Student: The target is ribosomal protein S24e from Bacteroidota: MKKESKILTLHPEGKKGVNISLTRYEQIKKFIIDTVRTKKEISFGALADLAVSKLTGKFDGKVTWYIVTVKLDLEARRMIERIPGTSPHQLRIPAKKPTDPKK

The starting minibinder is: DNEEALEAEIERIAYFIFDIIYRIYQRLKRMSRNRRRVESLFEWIMERAYAILMAIFEALEEEAEAEQ

Predicted complex (target, then binder):
Amino acid sequence: MKKESKILTLHPEGKKGVNISLTRYEQIKKFIIDTVRTKKEISFGALADLAVSKLTGKFDGKVTWYIVTVKLDLEARRMIERIPGTSPHQLRIPAKKPTDPKK
Amino acid sequence: DNEEALEAEIERIAYFIFDIIYRIYQRLKRMSRNRRRVESLFEWIMERAYAILMAIFEALEEEAEAEQ
Repeated sequence: MKKESKILTLHPEGKKGVNISLTRYEQIKKFIIDTVRTKKEISFGALADLAVSKLTGKFDGKVTWYIVTVKLDLEARRMIERIPGTSPHQLRIPAKKPTDPKK
Repeated sequence: DNEEALEAEIERIAYFIFDIIYRIYQRLKRMSRNRRRVESLFEWIMERAYAILMAIFEALEEEAEAEQ
């Protein structure tokens, strides 16, 4: 199958997203999640710098466009969140829901 | 098809705009004593540019539909 799939990204404020390549979205999503998890917290500027440094020449697309697009989508989906009270905003992986088992 | 052509055009514009913003950000980081404020400004500008570009894209889609 050679048909390219697309995904309509979300926006945290419910604004219009963009219809982009699913393959490119997944590559950038993996990069963001892995980086935020490893760093524990990271600003968007530092995330963008790492993405440009590590993905330029390997990623089929403009890294700066995809990093902002996918970062907003992941915030809207609650896969990453901003840490309250930080400046610049720091991103982290959200904690599990409070309804987890009491183990 | 016209929707795919519009999507391709908006992506091309976005590539240009966000590359310029990032290059300006890199220069400001090297020149500024307050890197934290430059990073906060960069985040703010990137998100505002994204919102403006998407609003323009939405308006163009609505105008095209209204002309039917």

Where do they meet?

Tutor: Two binder helices cover the target's helical face around Phe44, Thr64, Trp65 and Val68, reaching loops at Lys16 and Pro88. All structures and outcomes here are model predictions, untested by experiment.

Student: The binder's Phe18 rests on the target's Thr64, Trp65 and Val68. Does Phe18Arg tighten or loosen binding?

Tutor: It loosens it greatly, by prediction. Arginine hydrogen-bonds to target Thr69, but leaves Thr64, and other first-helix contacts vanish. Burying charge in this largely nonpolar patch is probably costly.

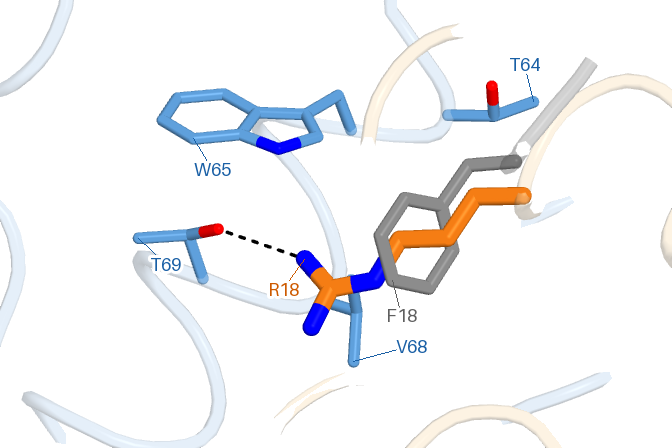
Phe18Arg beside target Thr64, Trp65, Val68 and Thr69, with the old side chain gray, the new orange and the target blue. Here and below, any dashes link polar atoms that lie close in one sampled model; the discussion ignores those that don't recur across predictions.

Student: Binder Arg36 touches target Pro88 and hydrogen-bonds to Ser87's backbone. Should Arg36Leu go into affinity maturation?

Tutor: It's optional; predicted binding seems unaffected. Leucine keeps the Pro88 contact, so the hydrogen bond looks dispensable.

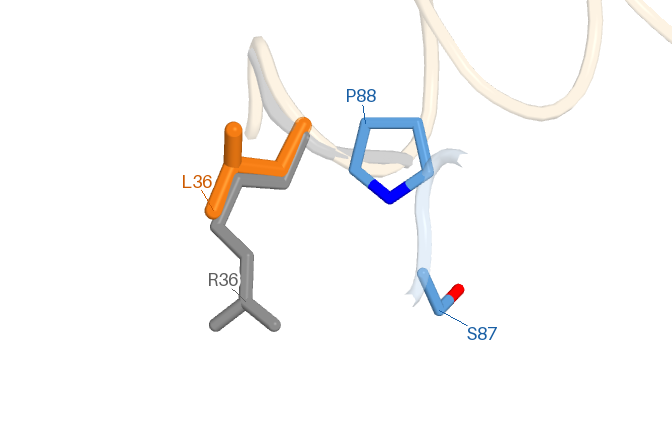
Arg36Leu beside target Ser87 and Pro88.

Student: Back at the ring covering target Thr64, Trp65 and Val68, what is Phe18Thr likely to do?

Tutor: Likely nothing to predicted binding, so phenylalanine stays. Threonine loses Val68 but hydrogen-bonds to Thr64 and Trp65's backbone, which may compensate.

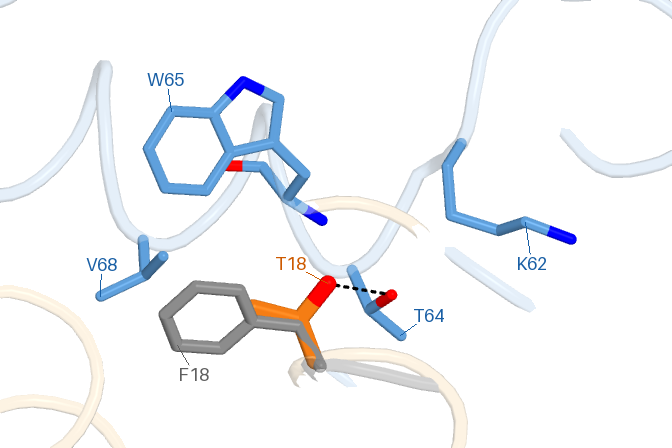
Phe18Thr beside target Thr64, Trp65 and Val68.

Student: Binder Glu39 hydrogen-bonds to target Ser43 and touches Pro88. Would Glu39Ser bind more weakly or more strongly?

Tutor: Probably neither, the model says. Serine retains only Pro88, suggesting the Ser43 bond adds little.

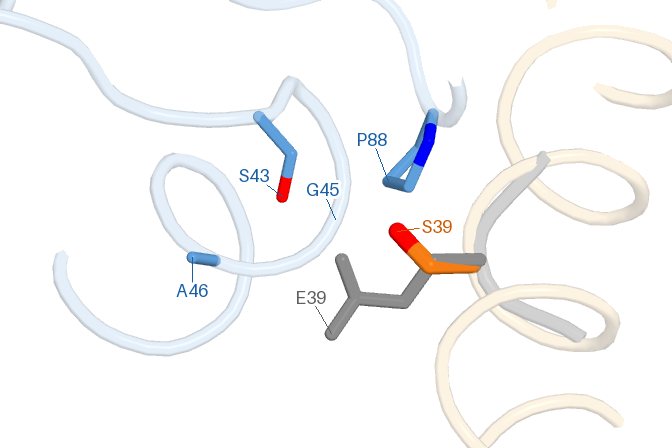
Glu39Ser near target Ser43 and Pro88.

Student: Binder Ser40 also touches target Pro88. How does Ser40Arg compare with the best design so far?

Tutor: It probably matches it. Arginine additionally reaches target Ser87, while binder Glu43 trades its salt bridge with target Lys71 for a bond to His89's backbone, perhaps an even exchange.

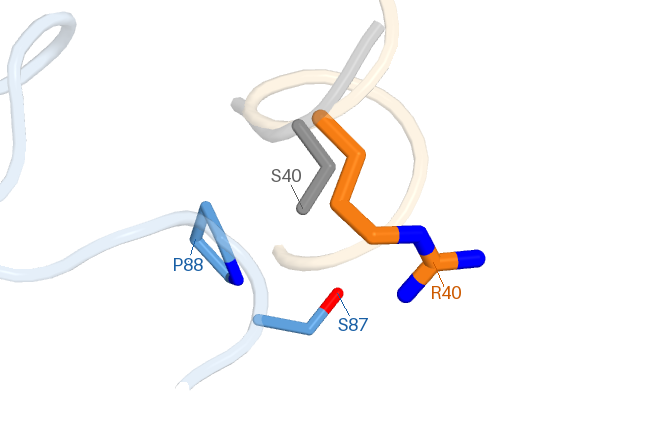
Ser40Arg beside target Ser87 and Pro88.

Student: Binder Tyr50 lies against target His11, Trp65, Thr69 and Leu72. Does Tyr50Phe tighten or loosen binding?

Tutor: Seemingly neither, as modelled. Phenylalanine keeps those partners and adds target Val18, so the ring appears to matter more than the hydroxyl.

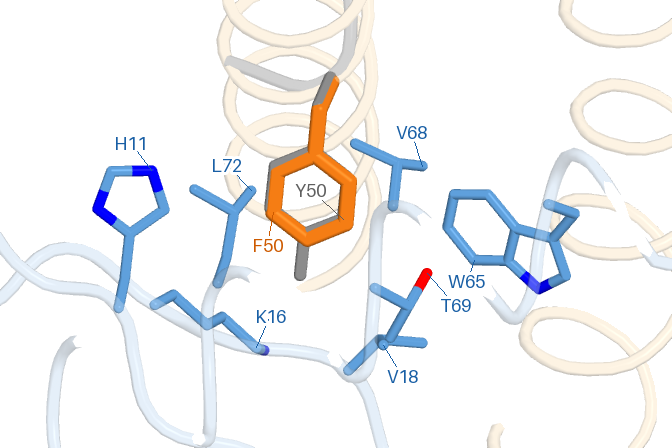
Tyr50Phe among target His11, Val18, Trp65, Thr69 and Leu72.

Student: Binder Tyr22 contacts target Ala48, Val52 and Thr64 and hydrogen-bonds to Asp49. Is Tyr22Leu worth including?

Tutor: No; it is predicted to undermine binding severely. Leucine loses Ala48 and Asp49, and binder Tyr15 slips off target Trp65 and Tyr66. Tyrosine's reach and hydroxyl may together position this helix.

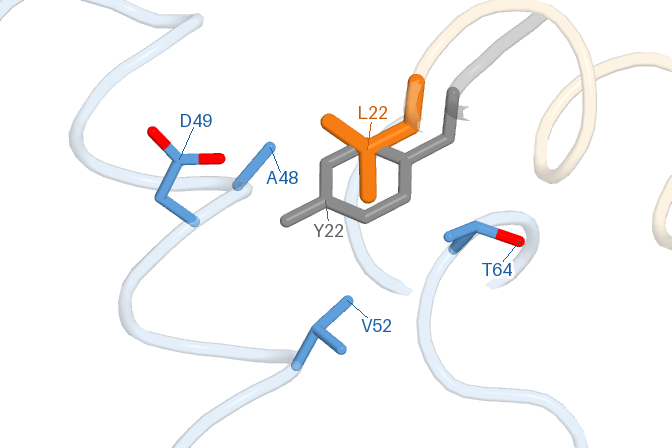
Tyr22Leu beside target Ala48, Asp49, Val52 and Thr64.

Student: Binder Leu53 only grazes target Trp65. What should we expect from Leu53Arg?

Tutor: Diminished binding, by prediction. Arginine reaches target Val18, but binder Glu7, Glu11 and Ala14 lose their links to target Lys6, Tyr66 and Trp65, respectively. A long, charged side chain may disturb the neighboring helix.

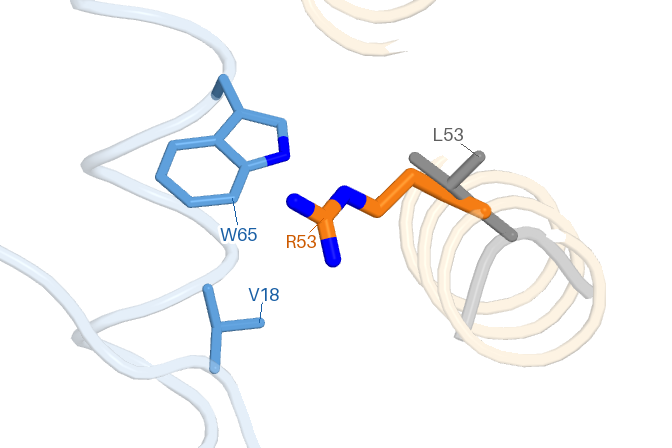
Leu53Arg near target Val18 and Trp65.

Student: Binder Ala14 sits against target Trp65. Would Ala14Gly be weaker or stronger?

Tutor: Stronger, the model suggests, and it becomes the best design so far. Glycine hardly meets Trp65, but binder Glu11 now leans on that ring, Asp19 gains a backbone hydrogen bond with target Thr64, and binder Met54 reaches target Lys16. Although glycine usually destabilizes helices, removing the methyl may allow a closer fit.

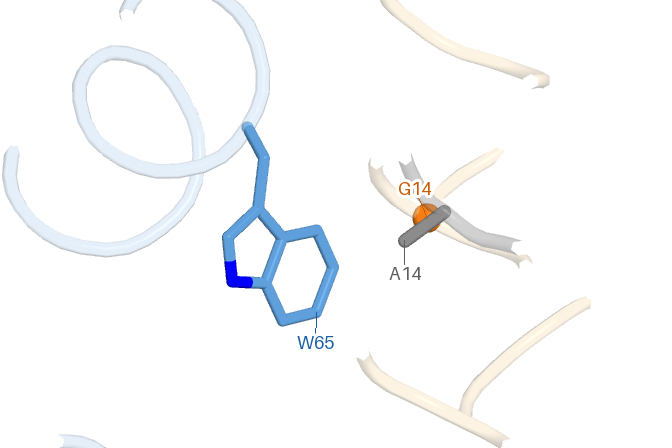
Ala14Gly beside target Trp65.

Student: Binder Tyr15 spans target Gly61, Lys62, Trp65 and Tyr66. How does Tyr15Glu compare with that glycine design?

Tutor: It probably underperforms. Glutamate hydrogen-bonds to Lys62's backbone but gives up Gly61 and Tyr66, apparently a poor trade for a broad ring.

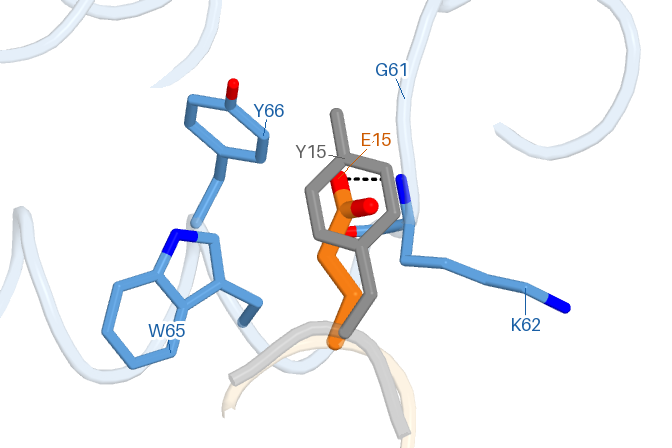
Tyr15Glu beside target Gly61, Lys62, Trp65 and Tyr66.

Student: Binder Ala51 just brushes target Lys15. Does Ala51Glu tighten or loosen binding?

Tutor: It tightens it, by the look of the prediction, and joins Gly14 in the best design so far. Glutamate forms a salt bridge with Lys15 and a hydrogen bond with target His11, which seem to outweigh repulsion from the target's nearby Glu13.

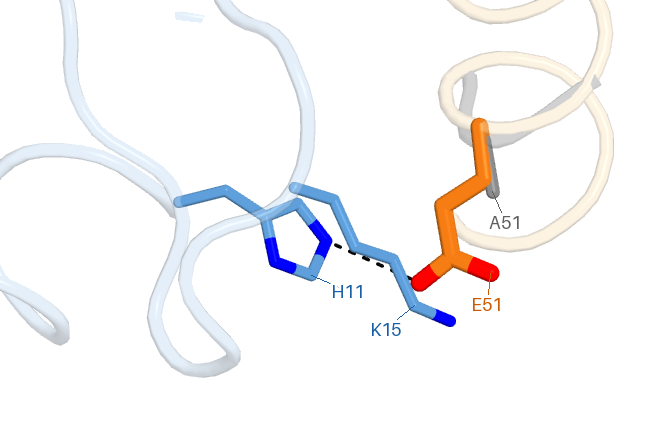
Ala51Glu beside target His11 and Lys15.

Student: With that glutamate engaging target His11 and Lys15, should Glu51Arg go forward?

Tutor: No; it lowers predicted binding. Arginine pairs with target Glu13, but loses His11 and puts positive charge near Lys15. This loop seems to prefer an acid.

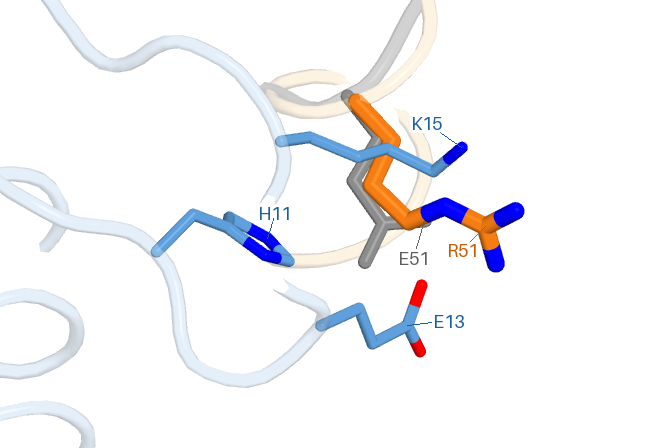
Glu51Arg near target His11, Glu13 and Lys15.

Student: Returning to the ring against target His11, Trp65, Thr69 and Leu72, what is Tyr50Val likely to do?

Tutor: Likely diminish binding, as computed. Valine touches only target Val68 and Leu72. Since phenylalanine is tolerated, the missing aromatic bulk is the probable cause.

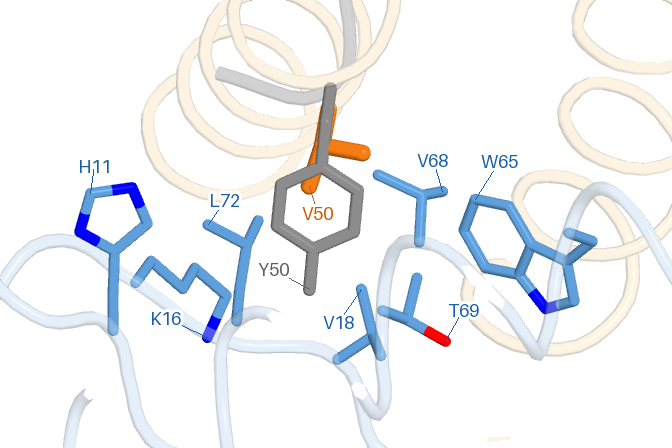
Tyr50Val among target His11, Trp65, Val68, Thr69 and Leu72.

Student: Binder Phe18 still covers target Thr64, Trp65 and Val68. Would Phe18Ala be weaker or stronger?

Tutor: Weaker, the model expects. Alanine loses Val68, as threonine does, but has no hydroxyl to compensate, which may explain the difference.

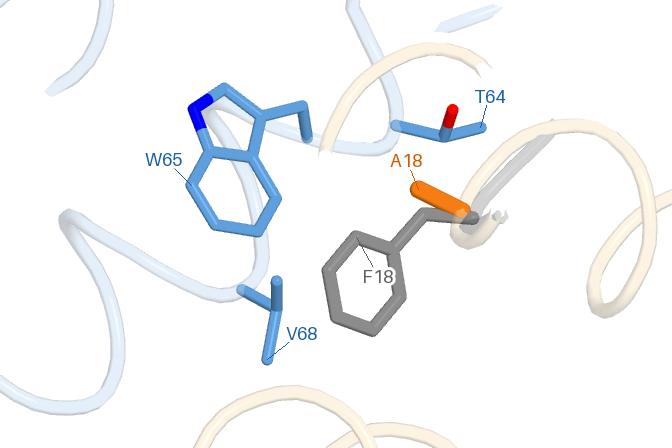
Phe18Ala beside target Thr64, Trp65 and Val68.

Student: Binder Glu11 leans on target Trp65 and hydrogen-bonds to Tyr66. How does Glu11Asn measure up?

Tutor: It probably falls short of the best design so far. Asparagine hydrogen-bonds to Trp65 instead, perhaps being too short for Tyr66, and binder Met54 and Phe57 lose some packing.

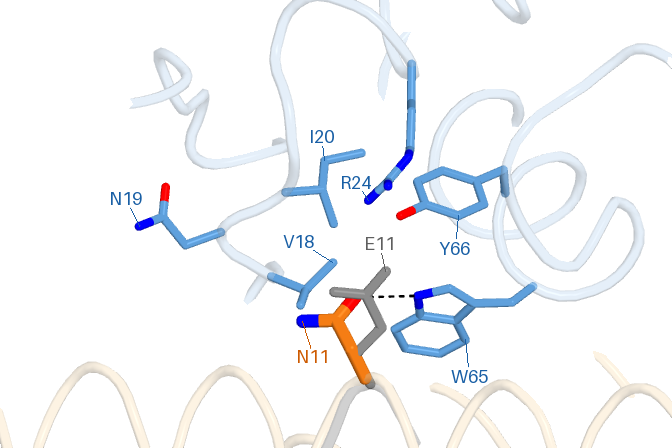
Glu11Asn near target Trp65 and Tyr66.

Student: Binder Asp19 has that backbone hydrogen bond with target Thr64. Does Asp19Glu tighten or loosen binding?

Tutor: Seemingly neither, in the prediction. Glutamate scarcely reaches Thr64, so that bond alone probably contributes little.

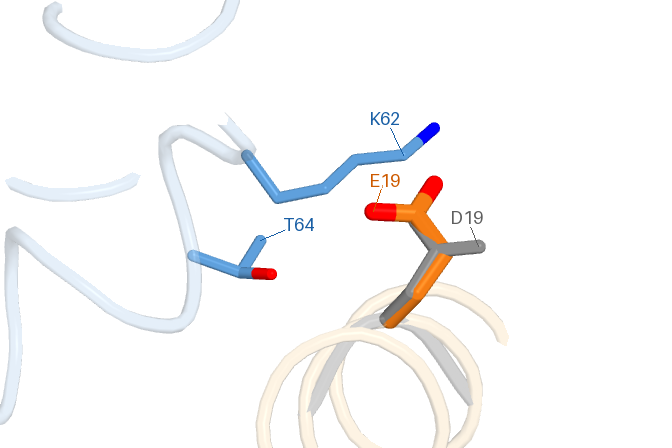
Asp19Glu near target Lys62 and Thr64.

Student: Binder Met46 nestles against target Phe44 and Val68. Does Met46Trp belong in affinity maturation?

Tutor: No; predicted binding drops sharply. Tryptophan adds target Ala48, Thr64 and Ile67, but binder Phe42 loses Ala48 and binder Glu43 loses Phe44. The rigid ring probably crowds out its neighbors.

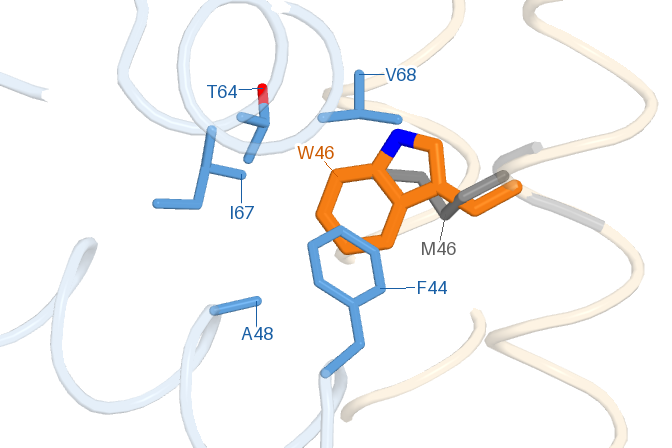
Met46Trp among target Phe44, Ala48, Thr64, Ile67 and Val68.

Student: Which design is best overall?

Tutor: Ala14Gly+Ala51Glu, predicted to bind far better than the start, with a confidently modelled interface: DNEEALEAEIERIGYFIFDIIYRIYQRLKRMSRNRRRVESLFEWIMERAYEILMAIFEALEEEAEAEQ

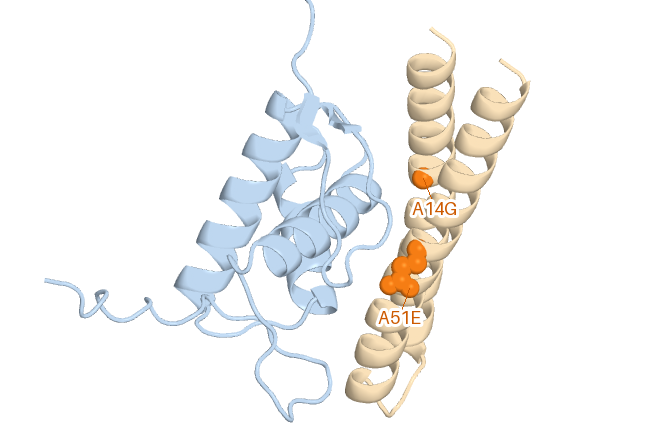
The final complex, target pale blue and binder pale orange, with the changed positions as orange spheres.

Student: So what does this target want from a binder?

Tutor: The predictions favor aromatic rings at binder positions 15, 22 and 50: tyrosine at the first two, and tyrosine or phenylalanine at the third. Position 18 suits phenylalanine for packing or threonine for hydrogen bonding, and 46 suits flexible methionine. They also favor glycine at 14 beside target Trp65, glutamate at 11 reaching target Tyr66, and glutamate at 51 facing target His11 and Lys15. Binder positions 19, 36, 39 and 40 tolerate the changes tried.

They argue against arginine at 18, 51 or 53, alanine at 18, asparagine at 11, tryptophan at 46, and replacing the tyrosines with smaller, nonaromatic residues.